# Fitting a helical minibinder to a DUF1844 protein

A phenylalanine stands out as the only aromatic residue in a largely helical site on this target, a DUF1844 domain-containing protein from Actinomycetota. The binder is a 64-residue miniprotein that meets the site with its first helix. Every structure and outcome here is a computed prediction, untested by experiment.

Target sequence: MSSFWTPSGEHEISRDSGDAPPPNPVPDFNGETDVDPETSAAMEQQLREAQDQLLSVPAGQIVANHVIGLFELAALHLRVDPPNLDEARLPIDAMGVLVEQLGDQLSEHQTLAAALQQIRLAYVEVQNEVLGDSDEEISD

Starting binder: RRSRREEVLDAVDAFLIMLRLLRLRRQGDPDAREIAEELARRWARSGSRKLAGPASALRGPLRQ

Modelled complex:
Amino acid sequence: MSSFWTPSGEHEISRDSGDAPPPNPVPDFNGETDVDPETSAAMEQQLREAQDQLLSVPAGQIVANHVIGLFELAALHLRVDPPNLDEARLPIDAMGVLVEQLGDQLSEHQTLAAALQQIRLAYVEVQNEVLGDSDEEISD
Amino acid sequence: RRSRREEVLDAVDAFLIMLRLLRLRRQGDPDAREIAEELARRWARSGSRKLAGPASALRGPLRQ
């Protein structure tokens, strides 16, 4: 039983695990890798239509969506066990700067300000639990 | 029974859900409008002060 010889083992055809991008895409001849002109034109038209839709959206809505991303990041860091207080602090502070400096230029500013208050409260409560118990025995 | 940490993190989760639904509704997602109105009614009926803000934000574009 002879052992297998693989002189180019690192380049074996493995379309494998998806964690690492393959070093070379499979060179195949099906039409998926060679887009014909009709498909390319349709893709370009779809891209143009999507760009036109995005340009029709006020910038305050787009920026507000990014502020939501900061809220999501902070919430994630507060939720993990153990909490990442240092990593939650920066997105909370960034959200605060944007909400407080931009005001009603942000779509849904009142809602974002309420969310900011909530994530700041959550930060403090998580911090209190990490440094020691801040609770009183809460019995119902 | 729940710790204070869990209560505040649940409120954060409600805000996150509300913010995601408002974004999807603004983008025209056909299900997001119905889901947002159902959640707004459920959260308003709960009586929780922590959910009142998210519930008010979900009531519709003008927050009547």

Each candidate makes its substitutions in the running best, initially the starting binder, and is compared with it.

## S3K and F15L

What happens with S3K in the binder's opening loop and F15L in its first helix?

The candidate comes out behind in the prediction. Binder S3 only grazes target E129, but F15 nestles among target F71, A114, A115 and Q118. Leucine may fill that space less well than a ring, though the new pose is too uncertain to tell.

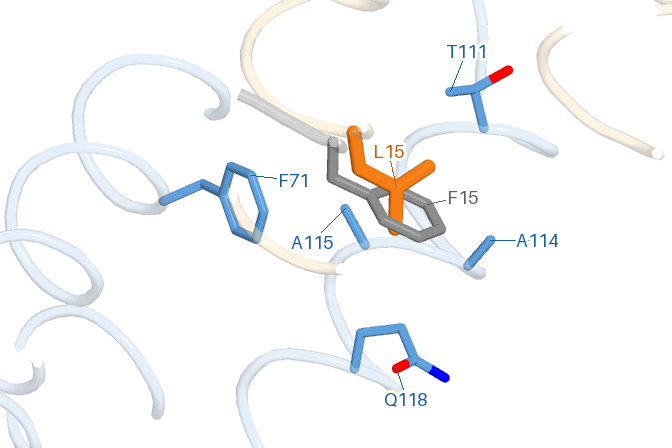
F15L near target F71, A114, A115 and Q118, with the old side chain gray, the new one orange and target residues blue. Throughout, dashed lines are the polar contacts of just the one model drawn; the text goes by what most predictions agree on, which may be fewer bonds.

## M18Q, L19K, R26M and A57Q

How does the binder take M18Q, L19K and R26M in the first helix, plus A57Q in the third?

It falls far behind, with no reliable placement. Originally, binder M18 touches target T111, L19 covers I68 and F71, R26 forms a salt bridge with E108, and A57 brushes T111. Putting lysine against a hydrophobic patch and removing the bridge are both plausible costs.

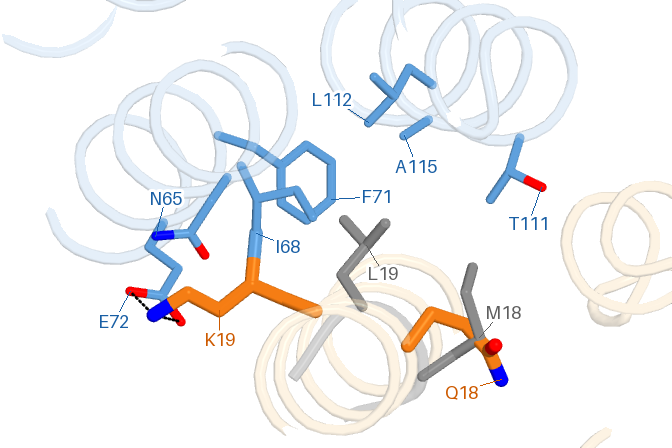
L19K and M18Q beside target I68, F71, T111 and L112.

## L9G and A11G

What do L9G and A11G do to the first helix?

The prediction puts this pair behind. Binder position 9 loses its hold on target L78 and R79, and position 11 now scarcely reaches Q118. Binder L22 gains target E108, but R5 lets go of V126 and M18 of T111. Glycine offers no side chain and tends to loosen helices, so both effects may contribute.

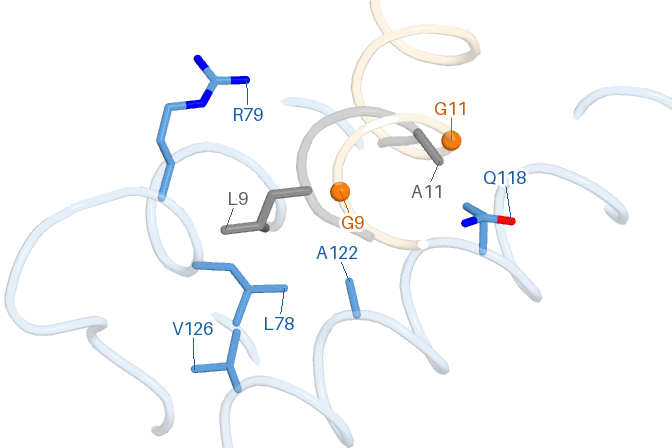
L9G and A11G with target L78, R79 and Q118.

## R4P, L16I, R20E and R26G

Where do R4P, L16I, R20E and R26G, all in the first helix, leave the design?

They leave it far behind, its pose unresolved. In the running best, binder R4 rests on target E125 and L16 on F71 and E72, while R20 and R26 pair with E72 and E108. Neither salt bridge can survive these substitutions, and E20 would probably repel target E72. The mild L16I cannot be judged in this company.

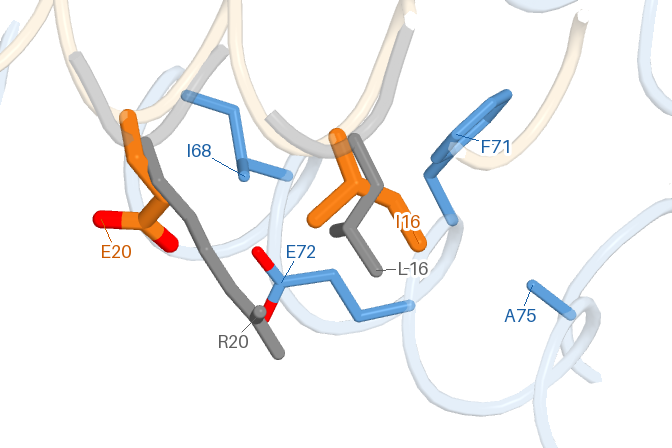
L16I and R20E next to target F71 and E72.

## L9E and V12W

How do L9E and V12W fare, one helical turn apart?

This candidate comes out far behind. Binder V12 is enclosed by target F71, A75, Q118 and I119, probably too tight a space for tryptophan. L9E also brings a charge to the hydrophobic contact with target L78. Without a dependable pose, neither explanation can be confirmed.

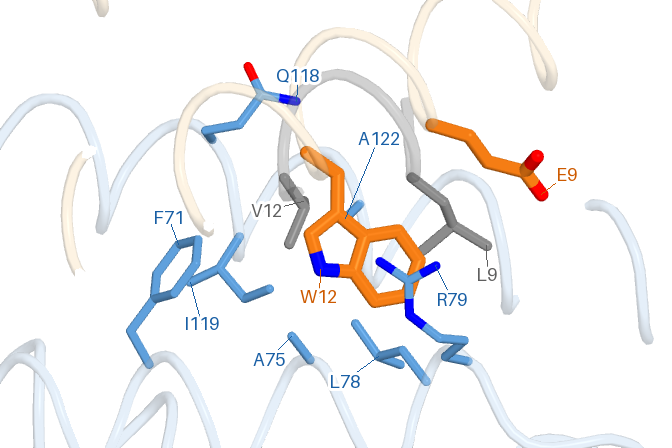
V12W and L9E among target F71, A75, L78, R79 and I119.

## R5E, M18F, R20N and A57E

What follows from R5E, M18F, R20N and A57E together?

The result lands far behind, and its position on the target is unclear. Binder R5 originally touches target P83, V126 and E129, with a backbone hydrogen bond to the last. Glutamate would likely be repelled there. R20N removes the bridge to target E72, while M18F and A57E add bulk and charge near T111.

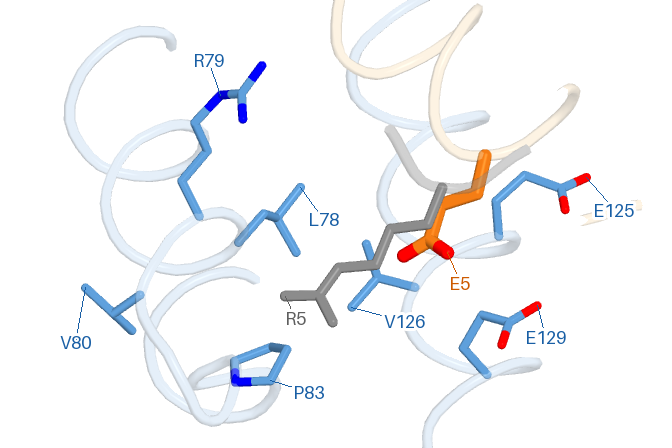
R5E near target P83, E125, V126 and E129.

## L9Y and R63H

What about L9Y, with R63H in the binder's tail?

The pair comes out behind. Binder Y9 hydrogen-bonds to the backbone of target L78 and touches R79 and V126. Binder R5 gains a salt bridge to target E129 but loses P83 and V126, and R23 picks up I68. Position 63 makes no lasting contact either way. These exchanges do not clearly explain the result, but they show that added polar bonds need not improve a design.

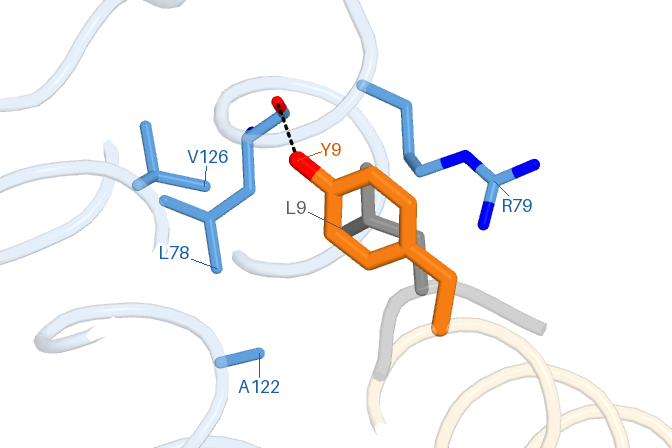
L9Y beside target L78, R79 and V126.

## L9Q, F15M, L16Q and A57M

How does the prediction treat L9Q, F15M, L16Q and A57M?

It places them behind, without settling on a pose. The binder's leucines normally cover target L78 and F71, and glutamine probably suits those surfaces less well. F15M also takes a ring away from target F71, while position 57 has little contact to lose.

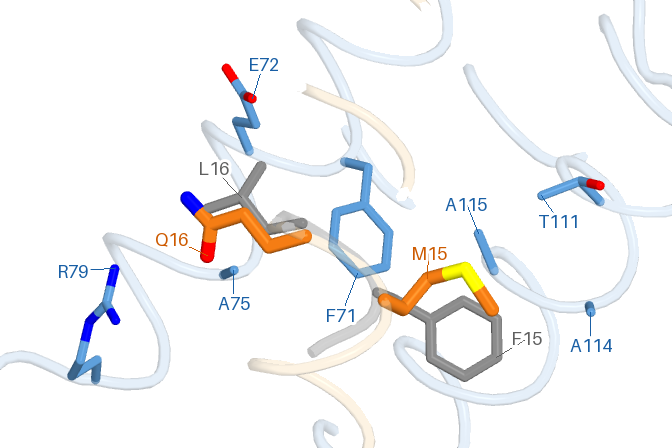
F15M and L16Q around target F71, E72 and A115.

## L9P, D13N, F15Y and R63M

What comes of combining L9P, D13N, F15Y and R63M?

The candidate ends up far behind and cannot be placed with confidence. Proline probably disrupts the binder helix where L9 meets target L78, and D13N removes a salt bridge to R79. F15Y keeps a ring for target F71, and R63 has no stable contact to give up. Their separate effects remain unknown.

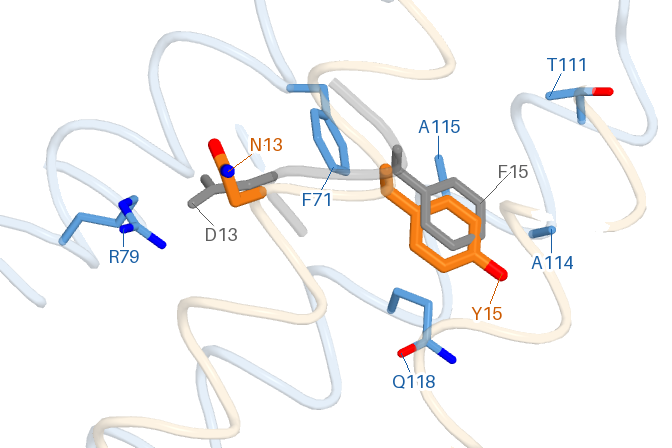
F15Y and D13N with target F71, R79 and Q118.

## D10Y and M18R

How do D10Y and M18R compare with the running best?

They come out behind. Binder D10 forms a salt bridge with target R79 that tyrosine cannot reproduce, and M18R puts a charge where methionine lies against T111. Either could matter, and the pose is too doubtful to say more.

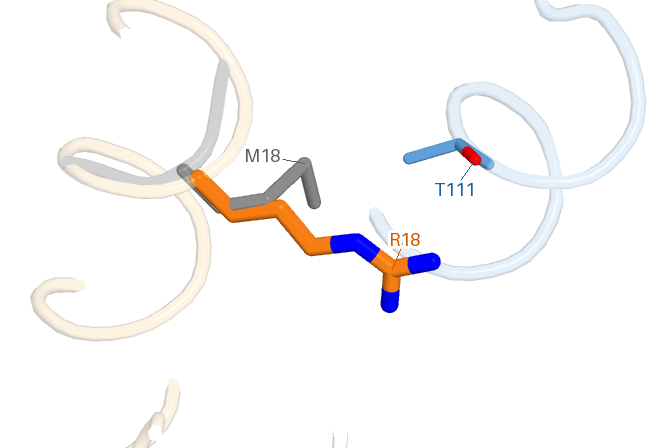
M18R beside target T111.

## R5A and V8S

What is the effect of R5A and V8S, early in the first helix?

This candidate comes out ahead in the prediction. Binder A5 gives up arginine's reach to target P83 and sits against E125 and V126. S8 retains valine's contact with target A122 and adds a backbone hydrogen bond with Q118, while binder L9 gains V126. Smaller side chains may let the helix seat more snugly. Both substitutions enter the running best.

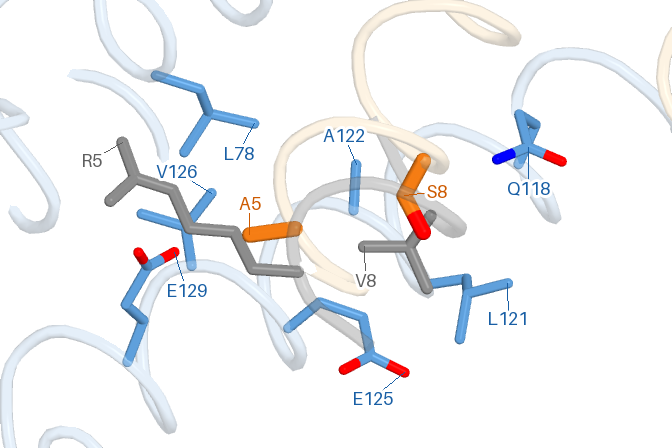
R5A and V8S facing target Q118, A122, E125 and V126.

## F15Y and L22I

What happens when F15Y is paired with L22I?

The prediction puts the pair ahead, and both are carried forward. Binder Y15 keeps the ring's contacts with target F71, A114, A115 and Q118. I22 rests against target E108, which leucine only skimmed, and binder R63 gains a backbone hydrogen bond with E108. The benefit cannot be assigned to either substitution, but F15Y's earlier setback probably came from its companions.

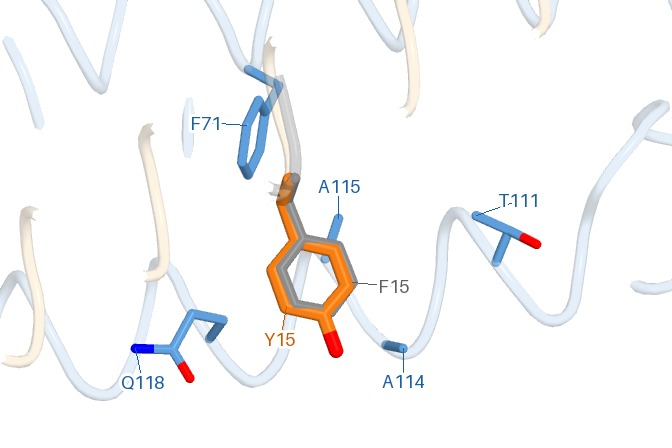
F15Y among target F71, A114, A115 and Q118.

## M18D and A57M

Where does the binder stand after M18D and A57M?

It comes out far behind. Both positions lose touch with target T111, although binder L19 now reaches it. The hydrogen bonds from binder S8 to target Q118 and from R63 to E108 also vanish. Aspartate is short, charged and poor at supporting helices, so it may unsettle more than its own contact.

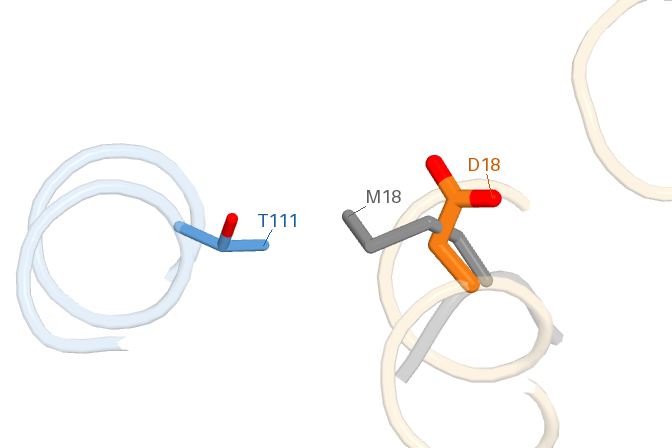
M18D next to target T111.

## A5F, S8K, V12A and R26Y

How does the first helix respond to A5F, S8K, V12A and R26Y?

The candidate finishes far behind. Binder F5 spreads toward target D81, P83 and V130, and K8 trades the Q118 hydrogen bond for a salt bridge with E129. Meanwhile A12 hardly reaches target F71, Q118 and I119. Y26 still touches target E108 but cannot form a salt bridge, and binder D10 loses its bridge to R79. New contacts at the edge apparently cannot make up for losses elsewhere, including the center.

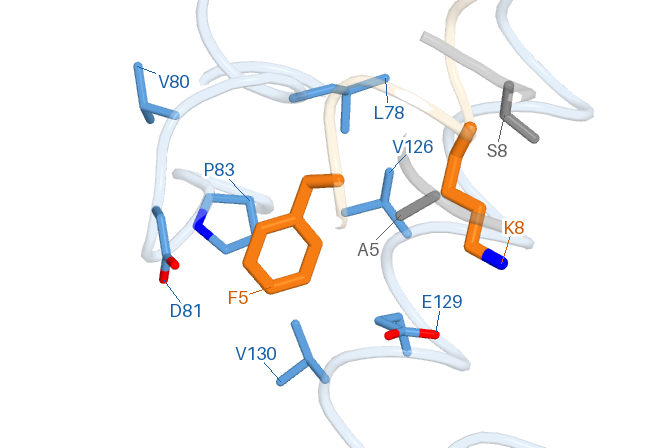
A5F and S8K near target P83, V126 and E129, with the old binder superimposed on the new pose.

## L16I, L19F, S48D and K50R

What do L16I and L19F bring, alongside S48D in a loop and K50R in the third helix?

Together they come out ahead and become the running best. Binder I16 preserves the contacts with target F71 and E72. F19 keeps target I68, F71 and L112 and extends to T111 and A115. D48 stays clear of the target, and R50 just brushes Q118. Binder I22 loses target E108, and R23 loses N65. The ring's broader hydrophobic coverage is a likely contributor, though it is not tested alone.

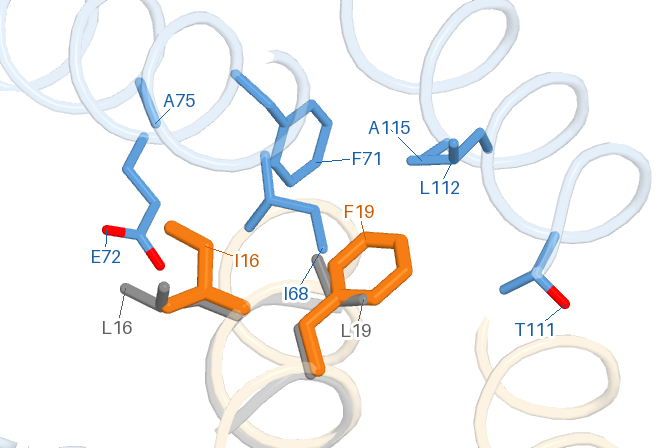
L19F and L16I against target I68, F71, L112 and A115, with the old binder superimposed on the new pose.

## A5I, Y15K, R20P and R50V

How do A5I, Y15K, R20P and R50V turn out?

They come out far behind, with no trustworthy pose. Y15K replaces the ring beside target F71 with a charged chain, and R20P removes the E72 bridge while probably kinking the helix. A5I adds bulk near target V126, and R50V alters only a faint contact with Q118.

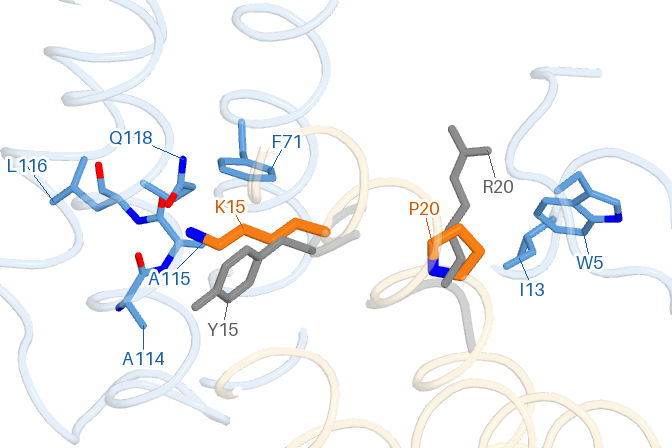
Y15K and R20P with target F71, A114, A115 and Q118, the candidate overlaid on the earlier design's pose.

## What the target wants from a binder

The best design overall carries R5A, V8S, F15Y, L16I, L19F, L22I, S48D and K50R. It comes out far ahead of the start, with a confidently predicted interface.

Final binder: RRSRAEESLDAVDAYIIMFRLIRLRRQGDPDAREIAEELARRWARSGDRRLAGPASALRGPLRQ

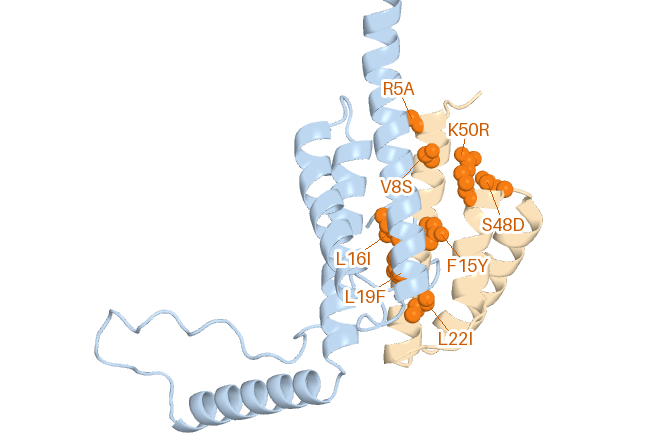
The final complex, with the target pale blue, the binder pale orange and side chains that differ from the start as orange spheres.

Because substitutions always come in groups, the lessons for single positions are inferences. The predictions favor an unbroken helix that surrounds target F71 with a medium-sized valine at binder position 12, aromatic rings at 15 and 19, and isoleucine or leucine at 16. Binder L9 and M18 extend this hydrophobic face to target L78 and T111, while small residues at 5 and 8 suit the stretch from Q118 to V126.

Around that face, the predictions favor complementary charges: binder D10 and D13 for target R79, and R4, R20 and R26 for E125, E72 and E108. The binder's tail adds backbone hydrogen bonds with target S107 and E108. They disfavor charges on the hydrophobic face, proline or glycine in the contacting helix, a much larger or smaller residue at 12, and the loss of the flanking salt bridges.